Researcher: Which surface of this MBL fold metallo-hydrolase does the nanobody cover?

Target: MNIKSVIVGAFETNCYIVWNKENQAIVIDPGDEAERILAEIKKYNLSVIRYMLTHGHVDHITAVRKLSAHMPASVIIHKADAEWAFTSENSFEPYYSAPEKPSLLQFYPGDGSSILEEEGMRCRILYTPGHTPGSVCLYFPDESLLFSGDTLFAGSVGRTDLPGGDSLMLKSSLQKLMELPDRVIVYPGHGLATSIASEKENNPFLSGSAEAF

Starting nanobody: DVQLVESGGGLVQPGGSLRLSCAASGRTIRFYPTGWFRQAPGKEREFVVAIRNTGTTKDAVSLEGRFTISRDNAKNTVYLQINSLRPEDTAVYYCASAGGGGGFPYPIQEFYDYWGQGTLVTVSS

Backbone model:
Amino acid sequence: MNIKSVIVGAFETNCYIVWNKENQAIVIDPGDEAERILAEIKKYNLSVIRYMLTHGHVDHITAVRKLSAHMPASVIIHKADAEWAFTSENSFEPYYSAPEKPSLLQFYPGDGSSILEEEGMRCRILYTPGHTPGSVCLYFPDESLLFSGDTLFAGSVGRTDLPGGDSLMLKSSLQKLMELPDRVIVYPGHGLATSIASEKENNPFLSGSAEAF
Amino acid sequence: DVQLVESGGGLVQPGGSLRLSCAASGRTIRFYPTGWFRQAPGKEREFVVAIRNTGTTKDAVSLEGRFTISRDNAKNTVYLQINSLRPEDTAVYYCASAGGGGGFPYPIQEFYDYWGQGTLVTVSS
């Protein structure tokens, strides 16, 4: 499985493009700059089979309508975030206007531990609320990869002081992530990649040496 | 209670250098992104430079690399080194720290939750 990151938008969100040997791709968190994301897809001759959203904040979803209109595939998000993600309440002016709803919107099955298989790419959907009510992490066990959205970062964790955030839920969600194998590489919604091992050893928000508010 | 206290401002000659300090209390500053902003008379506050918890830095491209951020973890203090000072650098300089959690919104002041009172830098003509 191949991975390309594209840093997009004013909030510098990591959009991930992952693909198999047949050039079938999943796009994760296409947050802005649909034309730049599309150019990367075309550069590698990829066919998009799914758009997967880790959560509903504008900086992770704003390009998905335009991109999915050009390269049609279903868009999947957790139902708890779908309630507000594509409404006028989800904006951060002047940086992001309210995102438009894609034509084919689907919801992750269940409320955790669900497995989606897309053309040989097995993804376990981990329900990890706290940053938002519908935050998920996308775990690829065969490749030992985790796309953590805004739940876990290198040396930090997601903020919980925005609408719908919950610090106790985030703590519980982070404990769930700490149960993953140490070798798992973490691709966060912002900033540098890390690993479960590194964050268990060095993350001050996991050890309690730091607190988010 | 997080507090940030800037110091080191004053009157300097064009072409000179100045180092500003931001002493932090109430948090271990190296765990959080920290940035410097400035506000010239009659202008909006603008981004200068920031340092992430990982030690990575980013500066405003328009400032041509003349502004450098560093951190002294033992003193819980962040510094702004200003070189080749120009009259247009006259401003109140603010230290800011992002709240817990989250990505790195370093040029966007709305993501910084704690602000110092500011220190005035005046570059003579």

Modeller: Mostly loops. Numbering each chain sequentially, the binder's CDR1 residues Phe31 and Tyr32 cover the patch around target Pro204 and Phe205. In CDR2, Arg52 and Lys58 form salt bridges with target Glu12, while CDR3 lies against the target's Phe11, Phe92, Tyr95 and Arg159. All structures and outcomes here are computed, and none has been measured. Each candidate is compared with the reference, the best design so far.

Researcher: How does I29V+Y106R fare?

Modeller: It scores far below the starting design. Binder Ile29 has no steady contact and Tyr106 only grazes target Glu12. The candidate cannot be placed reliably, so contacts do not explain the drop.

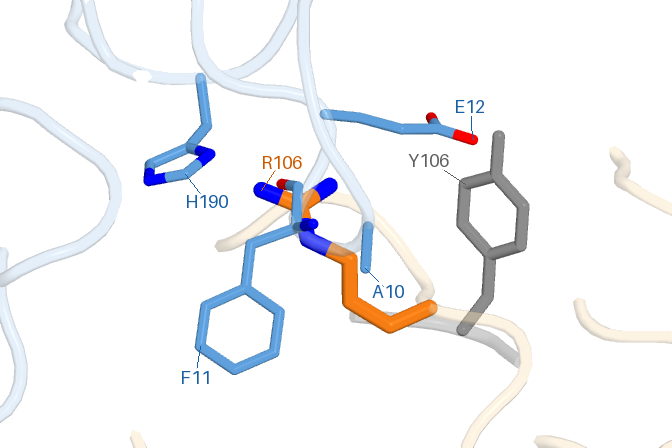
Y106R is laid onto the earlier pose near target Phe11, Glu12 and His190, with the old side chain gray, the new one orange and target residues blue. The close-ups each come from a single predicted structure, whose polar contacts are dashed; the description keeps to bonds found in a majority of the models.

Researcher: What about N53Y+G101N?

Modeller: That is a large predicted loss, with no dependable pose. In the reference, binder Asn53 hydrogen-bonds to the backbone of target Ala154 and Gly155, and binder Gly101 brushes the same loop. Larger side chains may not fit there, though either edit could be responsible.

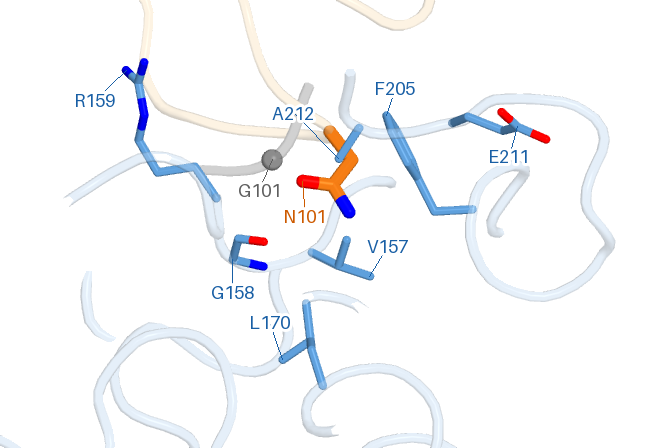
G101N is laid onto the earlier pose near target Val157, Arg159 and Phe205.

Researcher: And F31I+Y32E+G103R?

Modeller: It is computed to be highly unfavorable, and its placement is uncertain. Both CDR1 rings on the target's Pro204 and Phe205 patch are removed, and a carboxylate probably suits that nonpolar surface poorly. The CDR3 arginine also adds bulk and charge where glycine skims target Phe153 and His190.

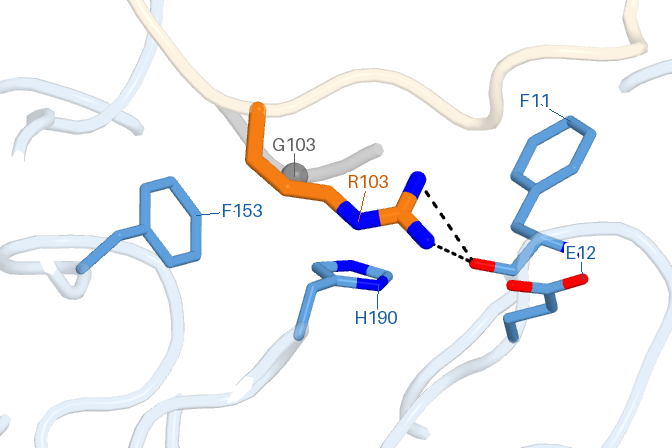
G103R is shown with target Phe11, Glu12, Phe153 and His190.

Researcher: What happens with N53S+G102N+Y106I?

Modeller: The candidate is much less likely to bind, by the model, and has no trustworthy pose. Serine may be too short for the bonds binder Asn53 makes, or the new asparagine may crowd target Phe153 and Ser156. Neither effect can be separated from Y106I.

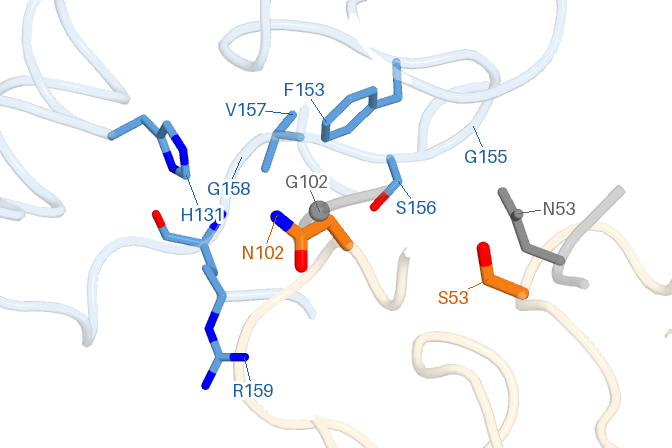
G102N and N53S appear with target Phe153, Gly155, Ser156 and Val157.

Researcher: How does R52Q+G99S+Y106R compare?

Modeller: It scores below the reference. Binder Gln52 loses the salt bridge to target Glu12, and binder Arg106 finds no steady partner. The new serine hydrogen-bonds to target Asp161, and binder Phe104 and Glu110 gain packing against target His190 and Phe92, respectively. Added contacts need not mean a better design.

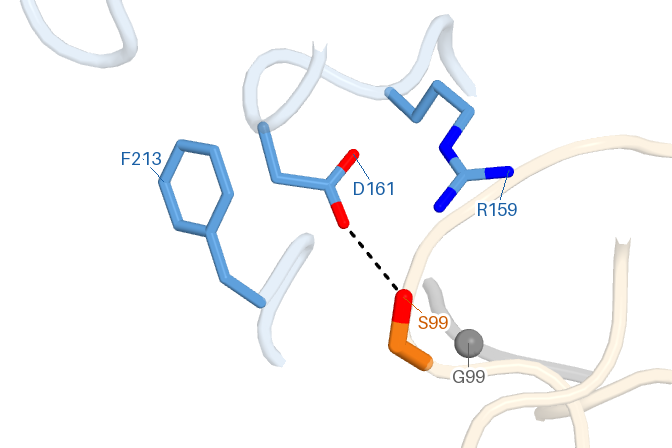
G99S is shown with target Arg159, Asp161 and Phe213.

Researcher: What of N53R+G99Y?

Modeller: It is expected to hurt badly, and no reliable pose emerges. Every replacement of binder Asn53 so far accompanies a large drop, suggesting its compact amide suits the target backbone. None is isolated, however, and here tyrosine also replaces a glycine beside target Phe213.

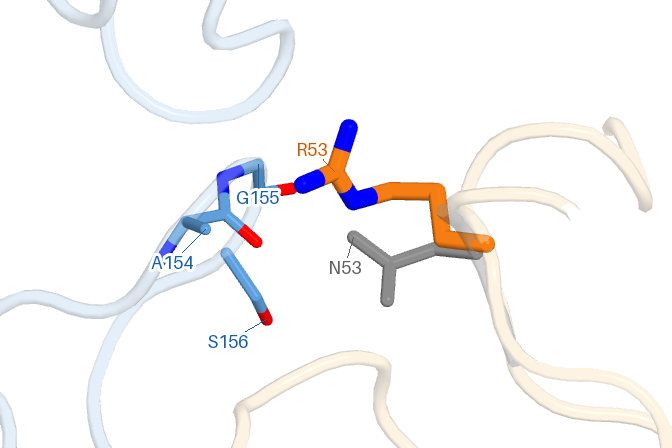
N53R is laid onto the earlier pose near target Ala154, Gly155 and Ser156.

Researcher: And F31Y+F104Y?

Modeller: This is a predicted gain, and both edits enter the reference. Binder Tyr31 keeps the phenylalanine's packing against target Pro204, Ser209 and Ala210, adding a hydroxyl while preserving the ring. Binder position 104 goes from grazing target His190 to no steady contact. These contacts leave the gain unexplained.

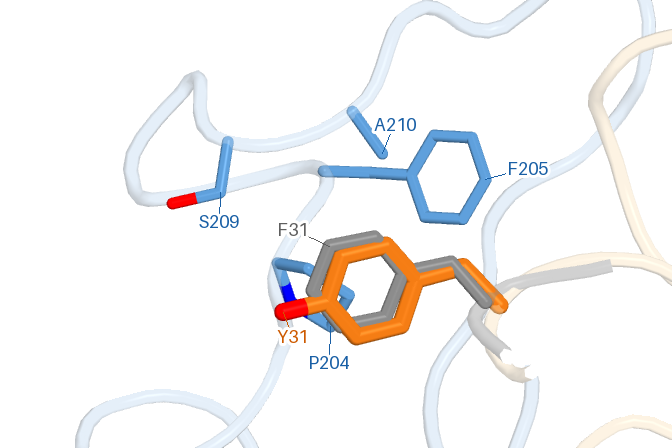
F31Y appears with target Pro204, Phe205, Ser209 and Ala210.

Researcher: What does G100P+P105A+P107F do?

Modeller: It scores above the reference and replaces it. In CDR3, Pro100 rests against target Val157, Phe205 and Ala212, where glycine made only glancing contact. Binder Phe107 reaches target Ala10, Phe11 and Tyr95, which proline did not, while binder Ala105 retains contact with target Phe11. Binder Gly101 gains a backbone-to-backbone hydrogen bond with target Val157, and binder Tyr31 now meets target Phe205. Fuller nonpolar packing and a stiffer backbone at position 100 plausibly help, but the credit cannot be divided.

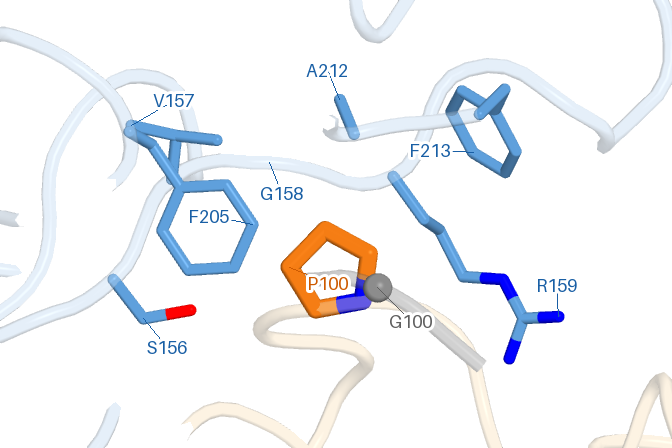
G100P is shown with target Val157, Phe205 and Ala212.

Researcher: How about G102D+F111A?

Modeller: The pair is computed to be unfavorable. Binder Phe111 lies against target Phe11, Phe92 and Arg159, whereas alanine hardly reaches the arginine. Binder Asp102 makes fuller contact with target Phe153, but binder Tyr104 loses the packing on target His190 that it has in this reference. Removing the ring is a plausible cost, as is placing a charge against phenylalanine.

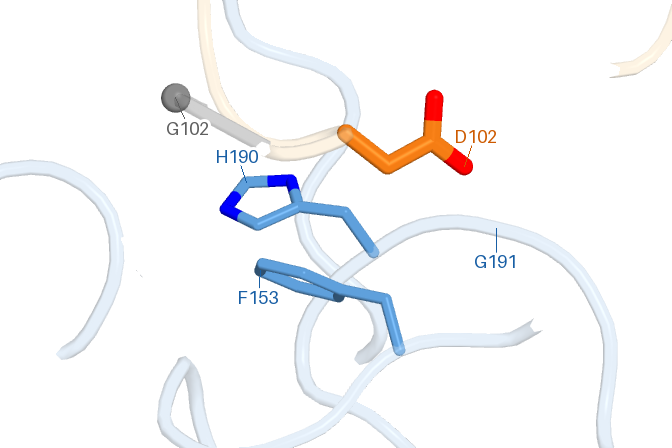
G102D appears near target Phe153, His190 and Gly191, with the old binder laid onto the new pose.

Researcher: And Y31I+G99S?

Modeller: The predicted loss is large. Binder Ile31 keeps target Pro204 and Phe205 but trades Ser209 and Ala210 for Glu211. Binder Ser99 meets target Arg159 and again bonds to Asp161. Meanwhile, binder Tyr32 and Gly101 lose their bonds to the backbone of target Glu211 and Val157, and binder Pro100 leaves target Ala212. Either edit may shift how the neighboring loops sit.

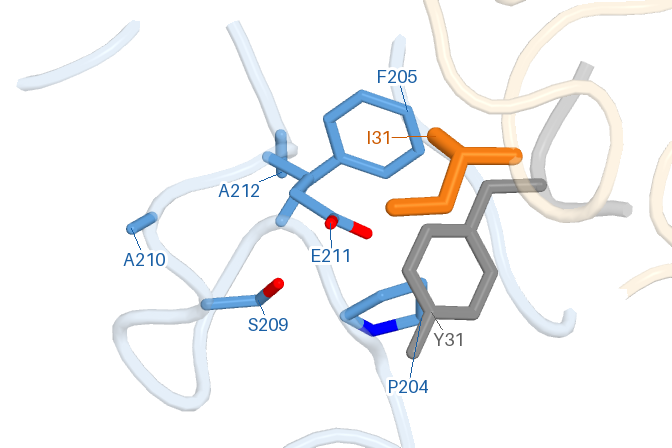
Y31I is shown with target Pro204, Phe205, Ser209, Ala210 and Glu211.

Researcher: Where does P100V+G101F land?

Modeller: It scores below the reference. Valine keeps the proline's partners, but binder Phe101 loses the glycine's backbone bonds to target Ser156 and Val157, and binder Ile108 loses target Phe92. That points toward position 101, where having no side chain may let the backbones approach, although the edits are not separated.

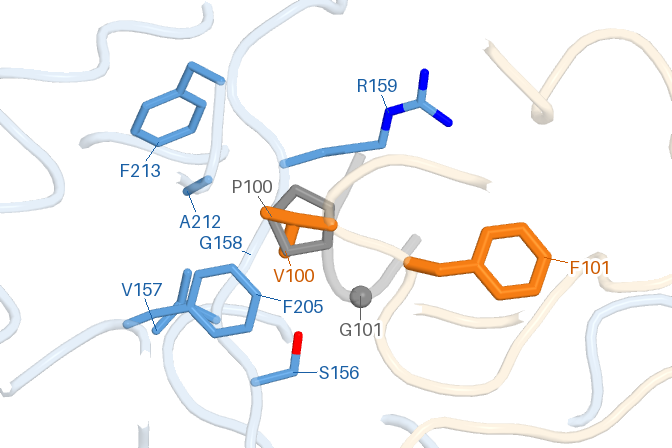
P100V and G101F appear with target Ser156, Val157, Phe205 and Ala212.

Researcher: What about Y104F+F111L?

Modeller: It is expected to hurt. Without its hydroxyl, binder residue 104 moves from target His190 and Gly191 to Glu12. Binder Leu111 keeps target Phe92 and bonds through its backbone to Arg159, but loses Phe11. As with alanine, a smaller side chain seems to span this aromatic patch less well.

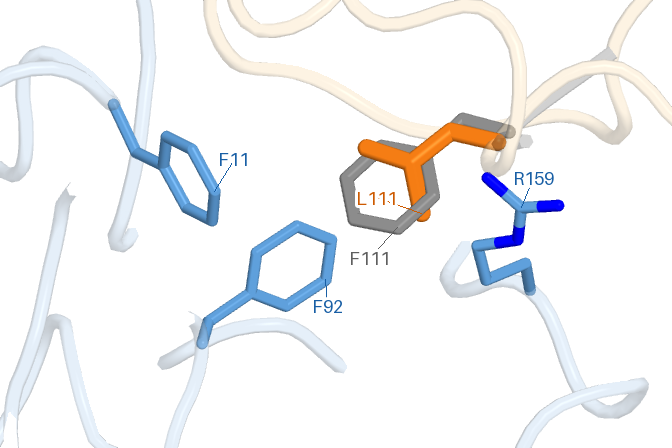
F111L is shown with target Phe11, Phe92 and Arg159.

Researcher: How does R52Y+I108Y+D113E fare?

Modeller: By the model, it is less likely to bind. Binder Ile108 nestles among target Phe11, Phe92 and Tyr95, but tyrosine keeps only Tyr95, perhaps fitting less well than a branched chain. Binder Tyr52 loses the salt bridge, and Glu113 leaves a negative charge near target Asp161. Elsewhere, binder Phe107 loses target Phe11, binder Pro100 trades target Ala212 for Arg159, and binder Tyr104 gains a hydrogen bond to target Asp150.

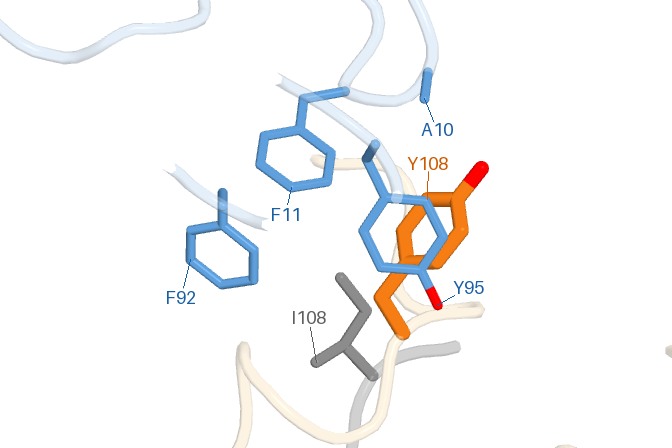
I108Y appears with target Ala10, Phe11, Phe92 and Tyr95.

Researcher: And G99I+G103Q?

Modeller: That candidate scores far below the reference. Neither glycine has a steady contact. The isoleucine reaches target Ala212 and Phe213, and the glutamine brushes target Arg159 and His190, yet binder Gly101 loses its backbone bonds and binder Pro100 loses target Ala212. These glycines may permit the loop shape their neighbors need.

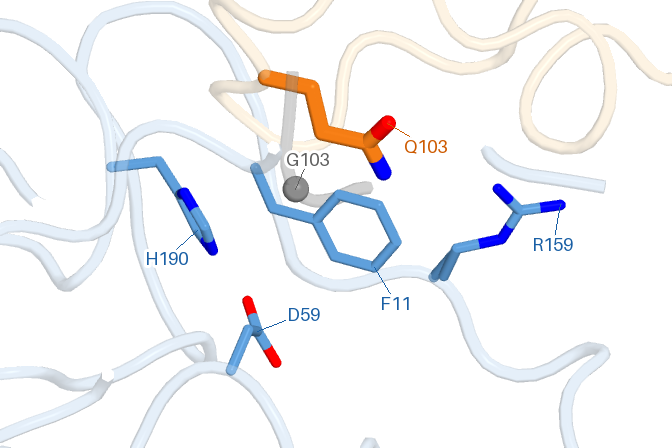
G103Q is shown with target Phe11, Asp59, Arg159 and His190.

Researcher: What happens with R52L+Q109P?

Modeller: It is computed to be favorable and becomes the reference. Binder Leu52 gives up the salt bridge to target Glu12, and binder position 109 has no steady contact before or after, so contacts do not explain the gain. Proline might steady CDR3. The bridge appears dispensable here, so its loss alone may not explain the earlier candidates carrying R52Q or R52Y.

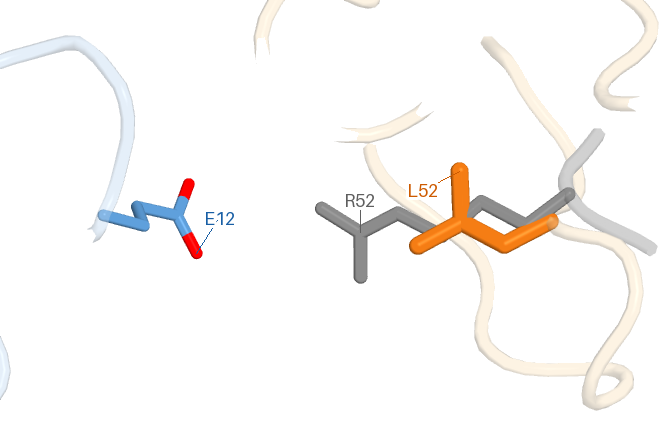
R52L appears with target Glu12.

Researcher: What of T54D+P100E?

Modeller: It brings a large predicted loss. Binder Glu100 retains target Phe205 but loses Val157 and Ala212, and binder Tyr31 loses target Phe205. Binder position 54 merely shifts a glancing contact from target Ala154 to Leu192. Since valine at position 100 keeps the packing that glutamate loses, this spot probably prefers a nonpolar residue.

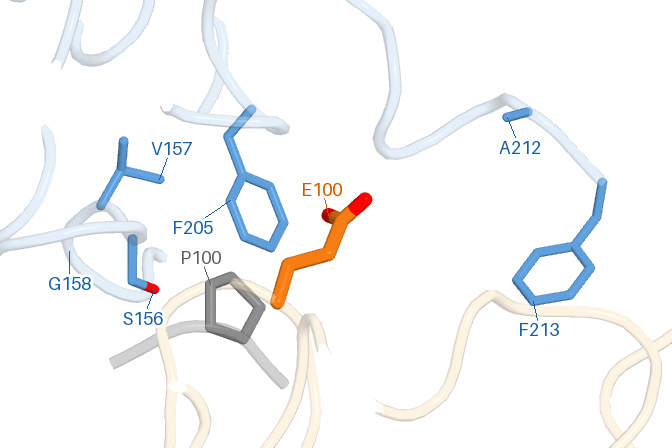
P100E is shown with target Val157, Phe205 and Ala212.

Researcher: Which design is best overall?

Modeller: The one carrying F31Y+R52L+G100P+F104Y+P105A+P107F+Q109P. It scores far above the start, with a confidently predicted interface.

Final nanobody: DVQLVESGGGLVQPGGSLRLSCAASGRTIRYYPTGWFRQAPGKEREFVVAILNTGTTKDAVSLEGRFTISRDNAKNTVYLQINSLRPEDTAVYYCASAGPGGGYAYFIPEFYDYWGQGTLVTVSS

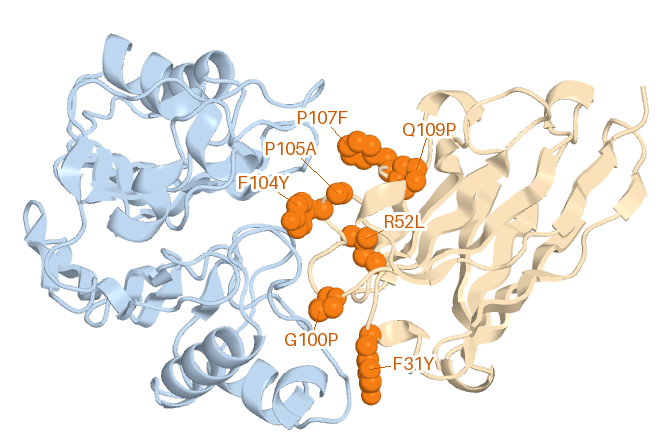
The whole final complex shows the target in pale blue, the binder in pale orange and side chains that differ from the start as orange spheres.

Researcher: What does this target want from a binder?

Modeller: The predictions favor covering two nonpolar patches and hydrogen-bonding to the target's backbone, though no edit is assessed alone. Around target Phe205, they favor aromatic rings at binder positions 31 and 32 and a compact, nonpolar Pro100. Around target Phe11, Phe92 and Tyr95, they favor the binder's aromatic Phe107 and Phe111 with branched Ile108.

Along target Ala154 to Val157, the hydrogen bonds come from the amide of binder Asn53 and the backbone of Gly101. Binder Lys58 and Tyr106 supply polar partners for target Glu12, and binder Tyr104 lies against target Phe11 and His190.

The predictions argue against replacing binder Asn53, shrinking the rings at 31 and 111, putting charge on the nonpolar patches, or adding side chains at binder glycines 99 and 101 to 103, even where that creates a new contact.